# Reading a helical surface with a nanobody

A helical surface that mixes aromatic, aliphatic and charged side chains poses a chemical problem: a binder must cover the nonpolar groups without leaving the charged ones stranded away from water. Our target, a phage protein from Vibrio, presents such a surface, and our binder is a 118-residue nanobody.

Target sequence: MILNITKNGTEYHGMDESDAISQGIHKEYLAEKINHQYAEIIESRRNDYVVESDQIYMEWQFDKTAEKEQQWRDKVAEIKARYPLPPKA

Starting nanobody: EVQLQESGGGLVQAGGSLRLSCAASGSTFSISFMGWYRQAPGKQREVVAVIAYNGGTKYVDSVKGRFTISRDNAKNTVYLQMNSLKPEDTAVYYCNVLLSPDGPKTEWGKGTLVTVSS

Every structure and binding effect here comes from computer prediction, so treat each as a plausible guess rather than a measurement. Residues are numbered sequentially, without an antibody numbering scheme.

Initially, the binder's CDR1 loop meets target R46, D54, Y57 and M58. CDR2 covers target V50, M58 and F62, and CDR3 reaches target Y49 and W72. From the framework, binder Y37 hydrogen-bonds to target Q61, and binder V47 lies against target F62. Each step makes replacements in the best binder so far, which we call the parent.

## 1. G56N

Binder G56, in CDR2, only grazes target M58. In this model, G56N appears to leave binding no better or worse. Asparagine grazes the same methionine, while binder V47 picks up target Q61. The added amide seems to find no partner, and we keep the parent.

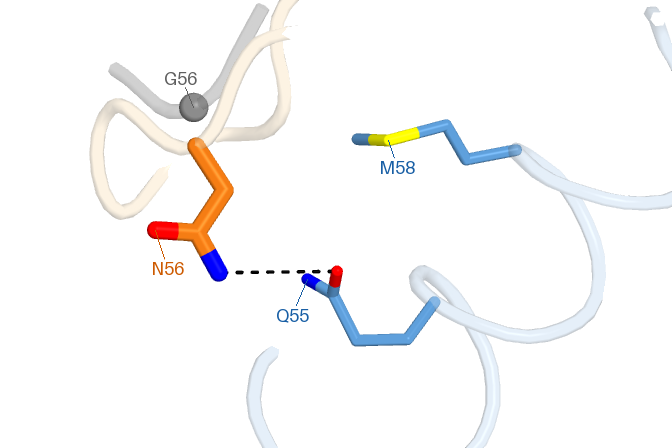
G56N near target Q55 and M58, with the old side chain in gray, the new one in orange and target residues in blue. Each close-up shows one of several predicted models, with close polar atoms joined by dashes; the discussion ignores those that don't recur across predictions.

## 2. S32A

Binder S32, in CDR1, hydrogen-bonds to target D54. Carrying S32A, the binder is predicted to match the parent. Alanine loses the bond and hardly reaches the aspartate. Perhaps water substitutes readily for the serine hydroxyl, making that bond worth little. Serine stays.

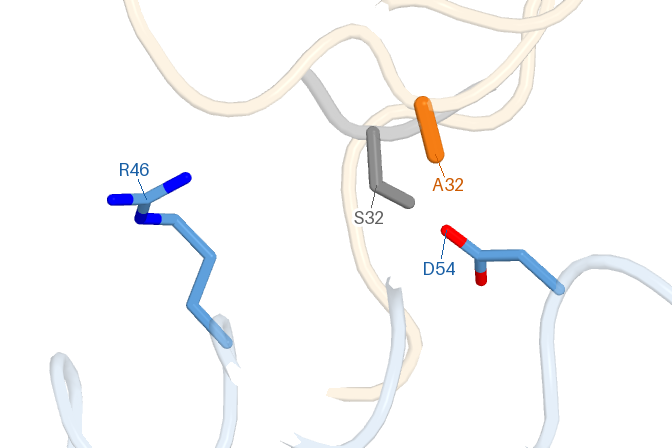
S32A with target R46 and D54.

## 3. P104L

Binder P104, in CDR3, rests against target W72. The P104L variant has predicted binding on par with the parent's. Leucine makes no lasting target contact, which suggests that the proline's contact is dispensable. The parent stands.

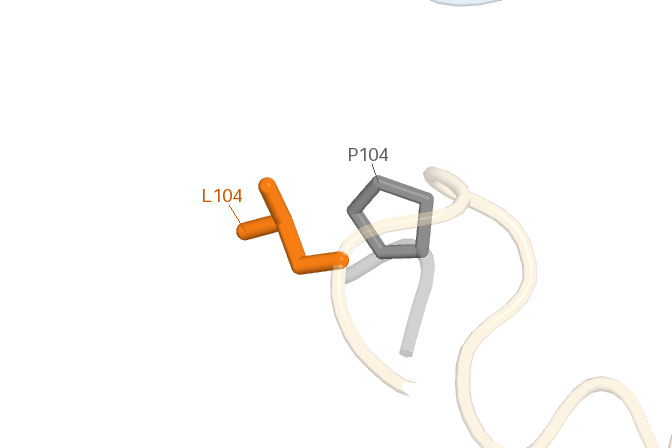
P104L, with the old binder laid onto the new pose and no target residue near enough to draw.

## 4. Y53R and G56S

In CDR2, binder Y53 lies against target V50, and binder G56 brushes target M58. Against the target, the pair is computed to perform about as well as the parent. Arginine now lies along target R46, bringing like charges together, while serine still only brushes the methionine. The backbone of binder F29 gains a hydrogen bond to target R46. Gains and repulsion may cancel, and neither replacement is kept.

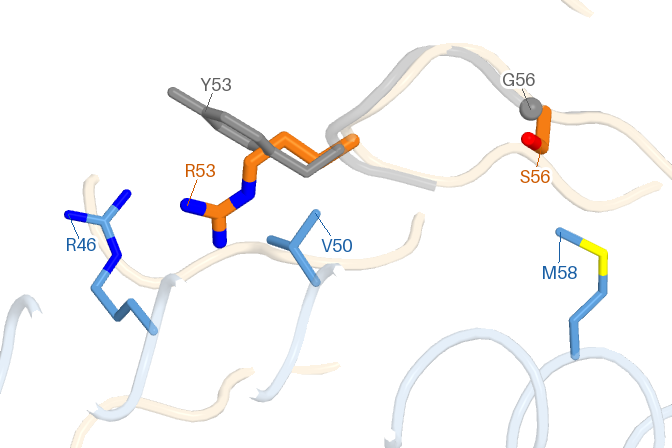
Y53R and G56S with target R46, V50 and M58.

## 5. F33V

Binder F33, in CDR1, sits against target Y57 and M58. Following F33V, the binder is expected to bind more tightly. Valine keeps both contacts and adds target D54. Elsewhere, binder V47 reaches target Q61 and binder A52 meets target M58.

A smaller side chain thus yields more contact, probably because the phenyl ring holds the surfaces slightly apart. This variant becomes the parent.

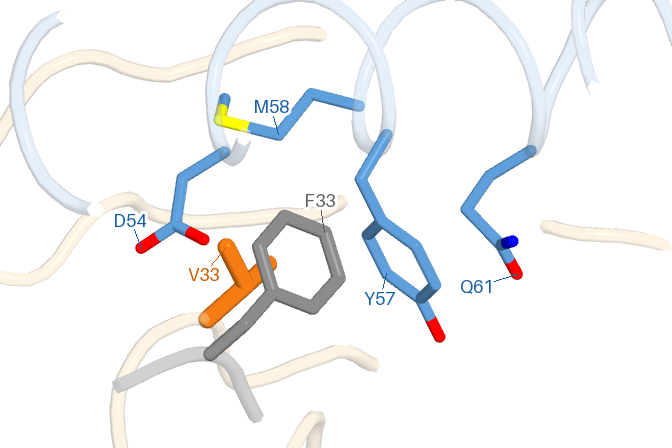
F33V with target D54, Y57, M58 and Q61.

## 6. F29L and T57S

Binder F29, in CDR1, hydrogen-bonds through its backbone to target R46, and binder T57, in CDR2, skims target M58. What F29L and T57S produce is essentially unaltered predicted binding. Leucine preserves the bond, which needs no particular side chain, and serine has no stable contact. Binder P101 gains target I42, while binder D102 loses a salt bridge to target R45. We keep the parent.

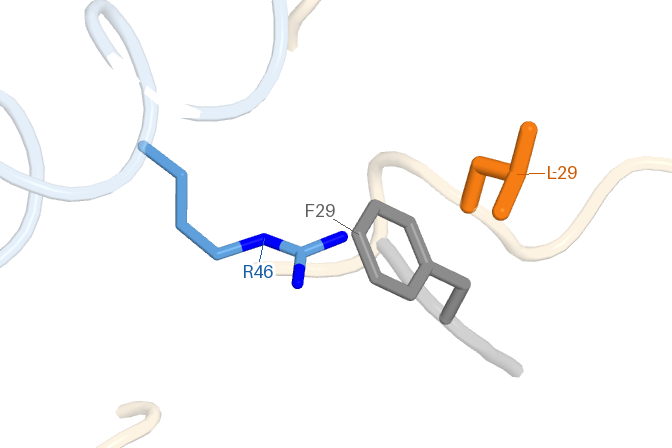
F29L beside target R46.

## 7. V33F and T57W

Binder V33 contacts target D54, Y57 and M58, while binder T57 just reaches target M58. In this model, V33F with T57W appears to leave the binder worse at binding. Phenylalanine touches the same residues as valine, and tryptophan makes only glancing contact. However, binder V47 loses target Q61 and binder A52 loses target M58, reversing those gains from step 5. Crowding at position 33 is the likely cause, though tryptophan may contribute. Both are discarded.

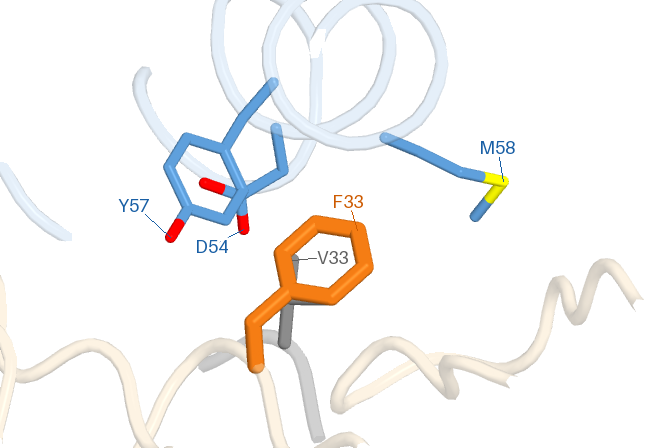
V33F with target D54, Y57 and M58.

## 8. V33P and P101V

Binder V33 again starts against target D54, Y57 and M58, and binder P101, in CDR3, lightly touches target Y49. With V33P and P101V, the binder is predicted to match the parent.

Proline keeps target D54 and Y57 but loses M58. The new valine meets target I42 and hydrogen-bonds through its backbone to target R45. Binder N54 gains target V50, and binder D102 loses its salt bridge to target R45. Proline's tolerance fits the idea that position 33 suits a compact residue. The parent is unchanged.

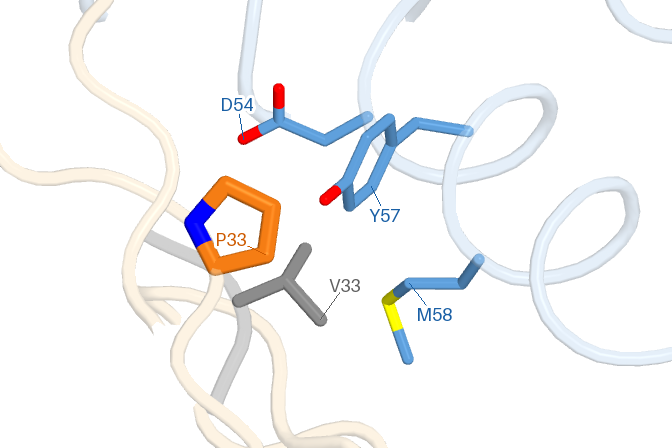
V33P with target D54, Y57 and M58.

## 9. P101V

Now binder P101, with its light touch on target Y49, is replaced alone. The variant's computed binding is level with the parent's. Valine again meets target I42, binder N54 gains target V50, and the salt bridge from binder D102 to target R45 disappears. This looks like an even trade, and it suggests that step 8 conceals no large effect of V33P. We retain P101.

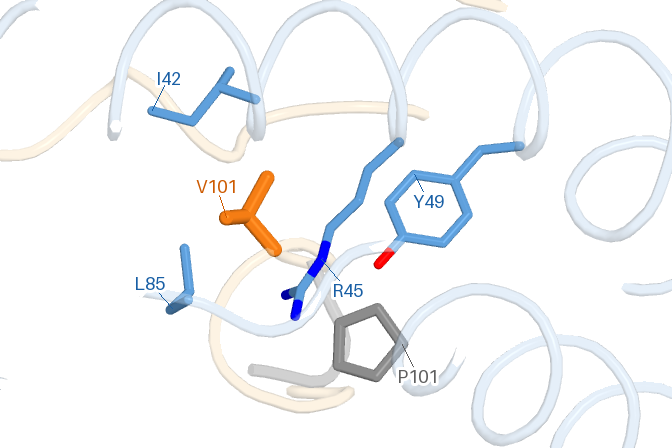
P101V with target I42, R45, Y49 and L85, the old binder laid onto the new pose.

## 10. S100L

Binder S100, in CDR3, lies against target Y49. Against the target, S100L is predicted to perform on par with the parent. Leucine keeps the tyrosine and reaches target V76. Binder N54 gains target V50, and binder P101 gains target I42 and a backbone hydrogen bond to target R45. The contacts do not explain why these additions bring no benefit. Serine stays.

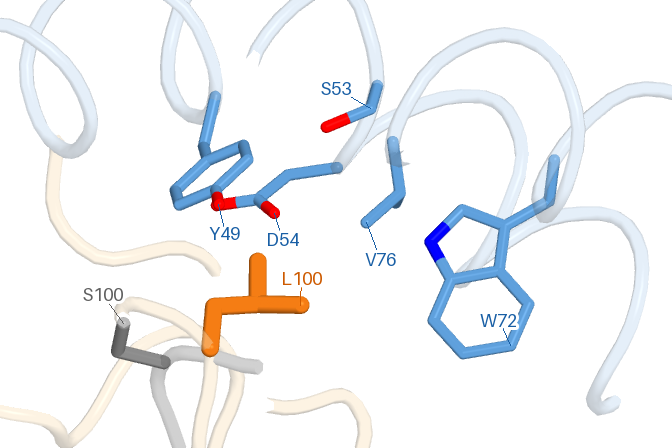
S100L with target Y49, S53, D54, W72 and V76.

## 11. G56L and S100V

Binder G56 grazes target M58, and binder S100 contacts target Y49. Following G56L and S100V, the binder is expected to bind about as tightly as before. Leucine settles against target Q55, while valine keeps target Y49 and adds a backbone hydrogen bond to it. Binder N54 and P101 make the same gains as in step 10, but binder D102 loses its salt bridge. Extra nonpolar bulk seems to offer little at these positions, and the parent stands.

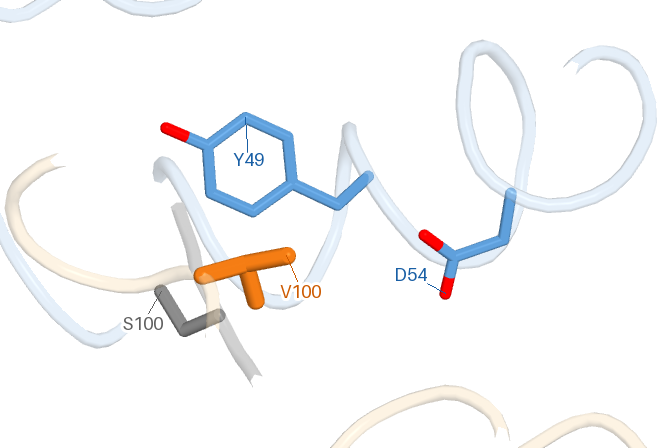
S100V with target Y49 and D54.

## 12. S32H and L99A

Binder S32 hydrogen-bonds to target D54, whereas binder L99, in CDR3, has no persistent target contact. What S32H and L99A produce is tighter predicted binding.

Histidine preserves the hydrogen bond and also lies against target R46, Y49 and D54. Alanine stays clear of the target. Binder N54 gains target V50, and binder D102 settles against target Y49 and K80. A flat, polar ring plausibly suits this mixed patch, but L99A could help by reshaping CDR3, so the credit belongs to the pair. Both enter the new parent.

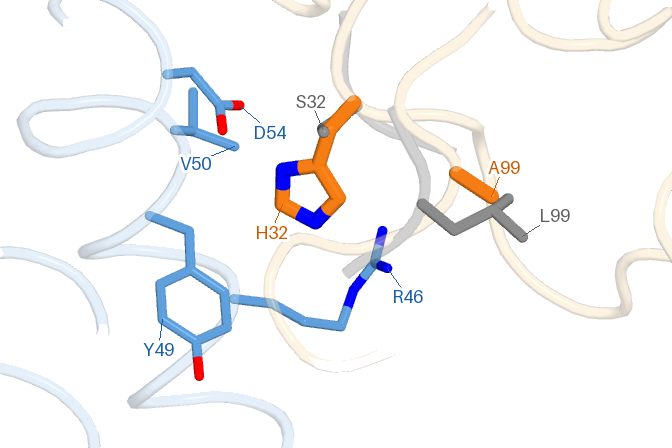
S32H and L99A with target R46, Y49, V50 and D54.

## 13. Y59F and V97E

Binder Y59, in CDR2, grazes target F62, and binder V97, in CDR3, grazes target Y57. In this model, Y59F with V97E appears to leave the binder far worse at binding. Phenylalanine keeps its faint contact, and glutamate has no stable one. Binder D102 trades target K80 for I42. These small changes do not explain so large a loss, although a charge at the base of CDR3 might disturb the loop. Neither replacement is kept.

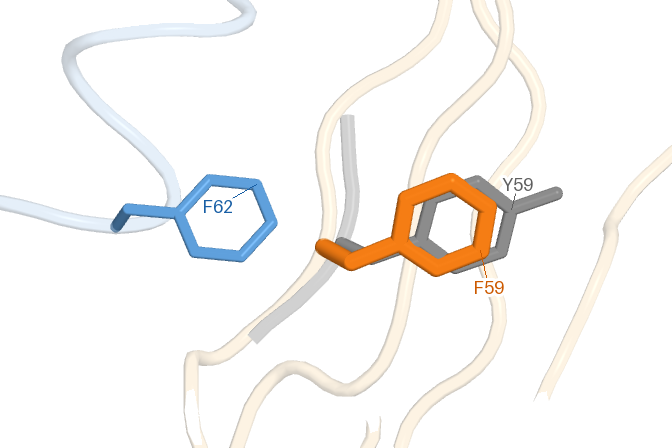
Y59F beside target F62.

## 14. T57Y

Binder T57 only skims target M58. Carrying T57Y, the binder is predicted to equal the parent. Tyrosine finds no lasting partner, and binder D102 leaves target K80. Position 57 seems too peripheral to make use of a ring, so threonine stays.

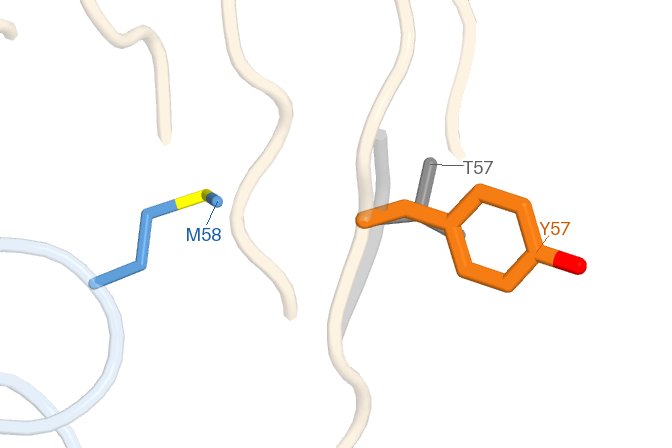
T57Y near target M58.

## 15. K58R and Y59F

In CDR2, binder K58 lies against target F62, which binder Y59 brushes. This variant's predicted binding is on par with the parent's. Arginine covers target M58 as well as F62, and phenylalanine still brushes target F62. Either long basic side chain can apparently cover this nonpolar patch. Because Y59F is tolerated here, V97E becomes the likelier cause of the loss in step 13. We keep the parent.

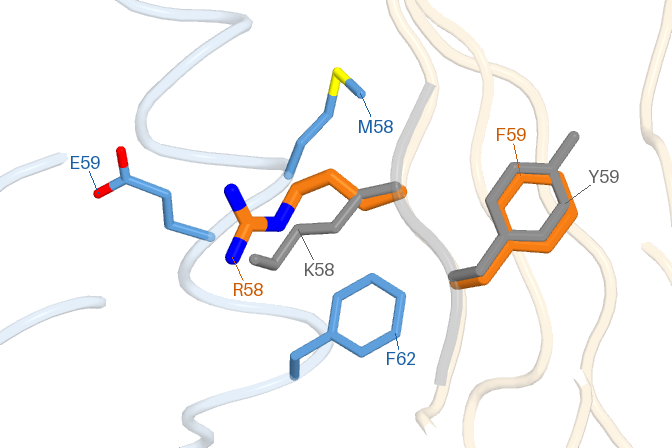
K58R and Y59F with target M58, E59 and F62.

## 16. G56E

Binder G56 has only its faint contact with target M58. Against the target, G56E is computed to perform like the parent. Glutamate merely grazes target Q55 and M58, probably keeping its charge in water. Glycine stays.

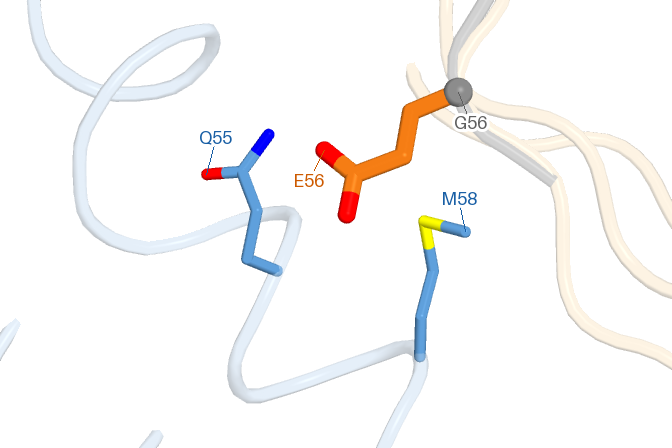
G56E with target Q55 and M58.

## 17. T57M and L98A

Binder T57 skims target M58, while binder L98, in CDR3, spans target Y57 and W72. Following T57M and L98A, the binder is expected to bind less tightly. Methionine makes only glancing contact, and alanine keeps the tyrosine but loses the tryptophan. Binder D102 exchanges its packing against target K80 for a salt bridge. Since position 57 tolerates serine and tyrosine, lost aromatic contact at 98 is the likelier cause, though it is not isolated. Both are discarded.

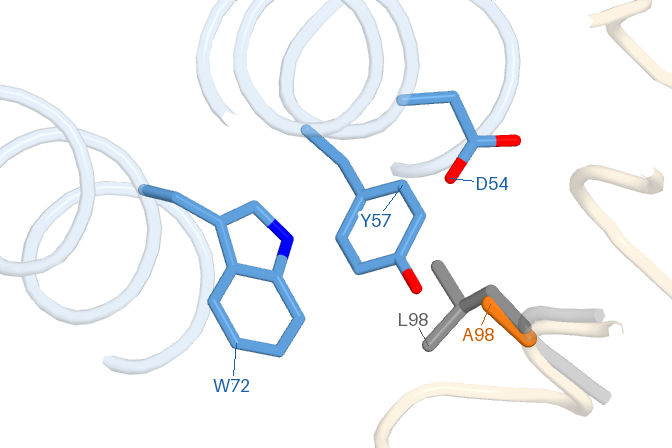
L98A with target D54, Y57 and W72.

## 18. H32E and A52F

Binder H32 contacts target R46 and Y49 and hydrogen-bonds to target D54. Binder A52, in CDR2, touches target M58. What H32E and A52F produce is weaker predicted binding.

Glutamate keeps target Y49 and forms a salt bridge with target R46, but sits close to the like charge of target D54. Phenylalanine contacts target Q55 and M58. Meanwhile, binder V33 loses target M58, binder V50 loses target Q61, and binder N54 loses target V50. Repulsion, a ring wedging the surfaces apart, or both could be responsible. The parent stands.

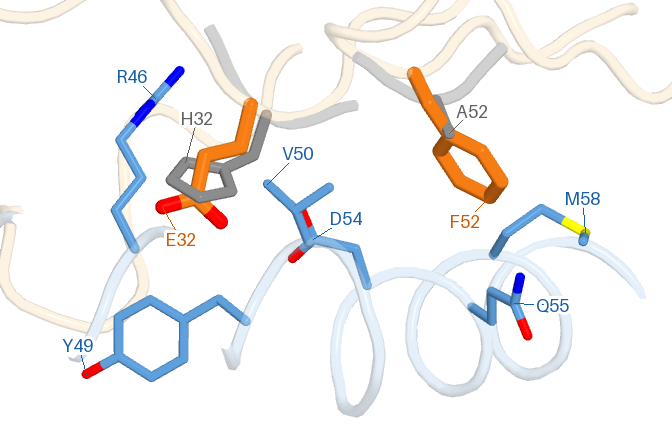
H32E and A52F with target R46, Y49, V50, D54, Q55 and M58.

## 19. N54S

Binder N54, in CDR2, rests against target V50. In this model, N54S appears to leave binding no better or worse. The shorter serine loses that contact, which therefore seems to contribute little. Asparagine stays.

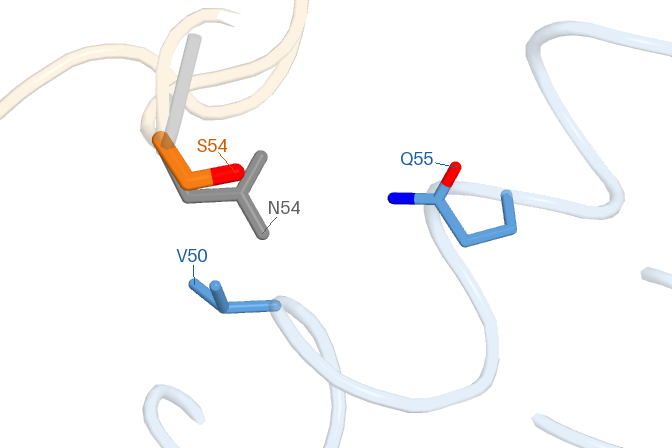
N54S with target V50 and Q55.

## What this target asks of a binder

The best design overall carries S32H, F33V and L99A. It is predicted to bind far better than the starting nanobody, although its modelled interface is only moderately certain.

Final nanobody: EVQLQESGGGLVQAGGSLRLSCAASGSTFSIHVMGWYRQAPGKQREVVAVIAYNGGTKYVDSVKGRFTISRDNAKNTVYLQMNSLKPEDTAVYYCNVLASPDGPKTEWGKGTLVTVSS

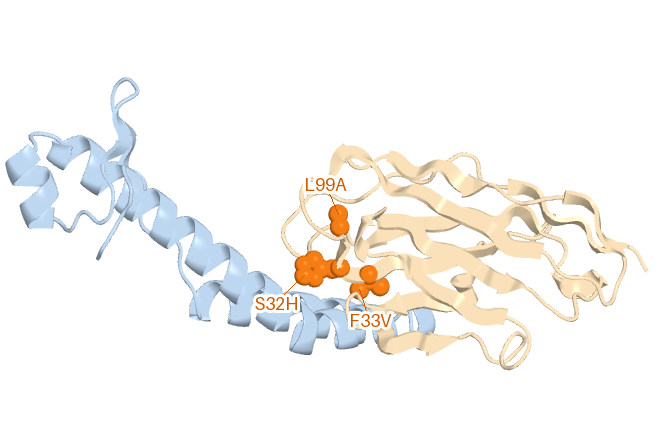
The final complex, with the target in pale blue, the binder in pale orange and side chains that differ from the start as orange spheres.

The predictions favor a close fit over target Y57 and M58, with a compact residue such as valine at binder position 33. They favor histidine at 32, tested together with alanine at 99, to reach target R46, Y49 and D54. Leucine at binder 98 appears useful for spanning target Y57 and W72. Around these, binder Y37 hydrogen-bonds to target Q61, and binder V47, V50, A52 and K58 cover the patch formed by target M58, Q61 and F62. Of that supporting group, Y37, V47 and V50 remain untested.

Binder positions 54, 56, 100, 101 and 104 accept the replacements tried with little predicted change. The predictions argue against phenylalanine at 33 and, on the evidence of paired replacements, against glutamate at 97, alanine at 98, and glutamate at 32 combined with phenylalanine at 52. Overall, they favor side chains sized to let their neighbors reach the target, while extra bulk at the edges earns little.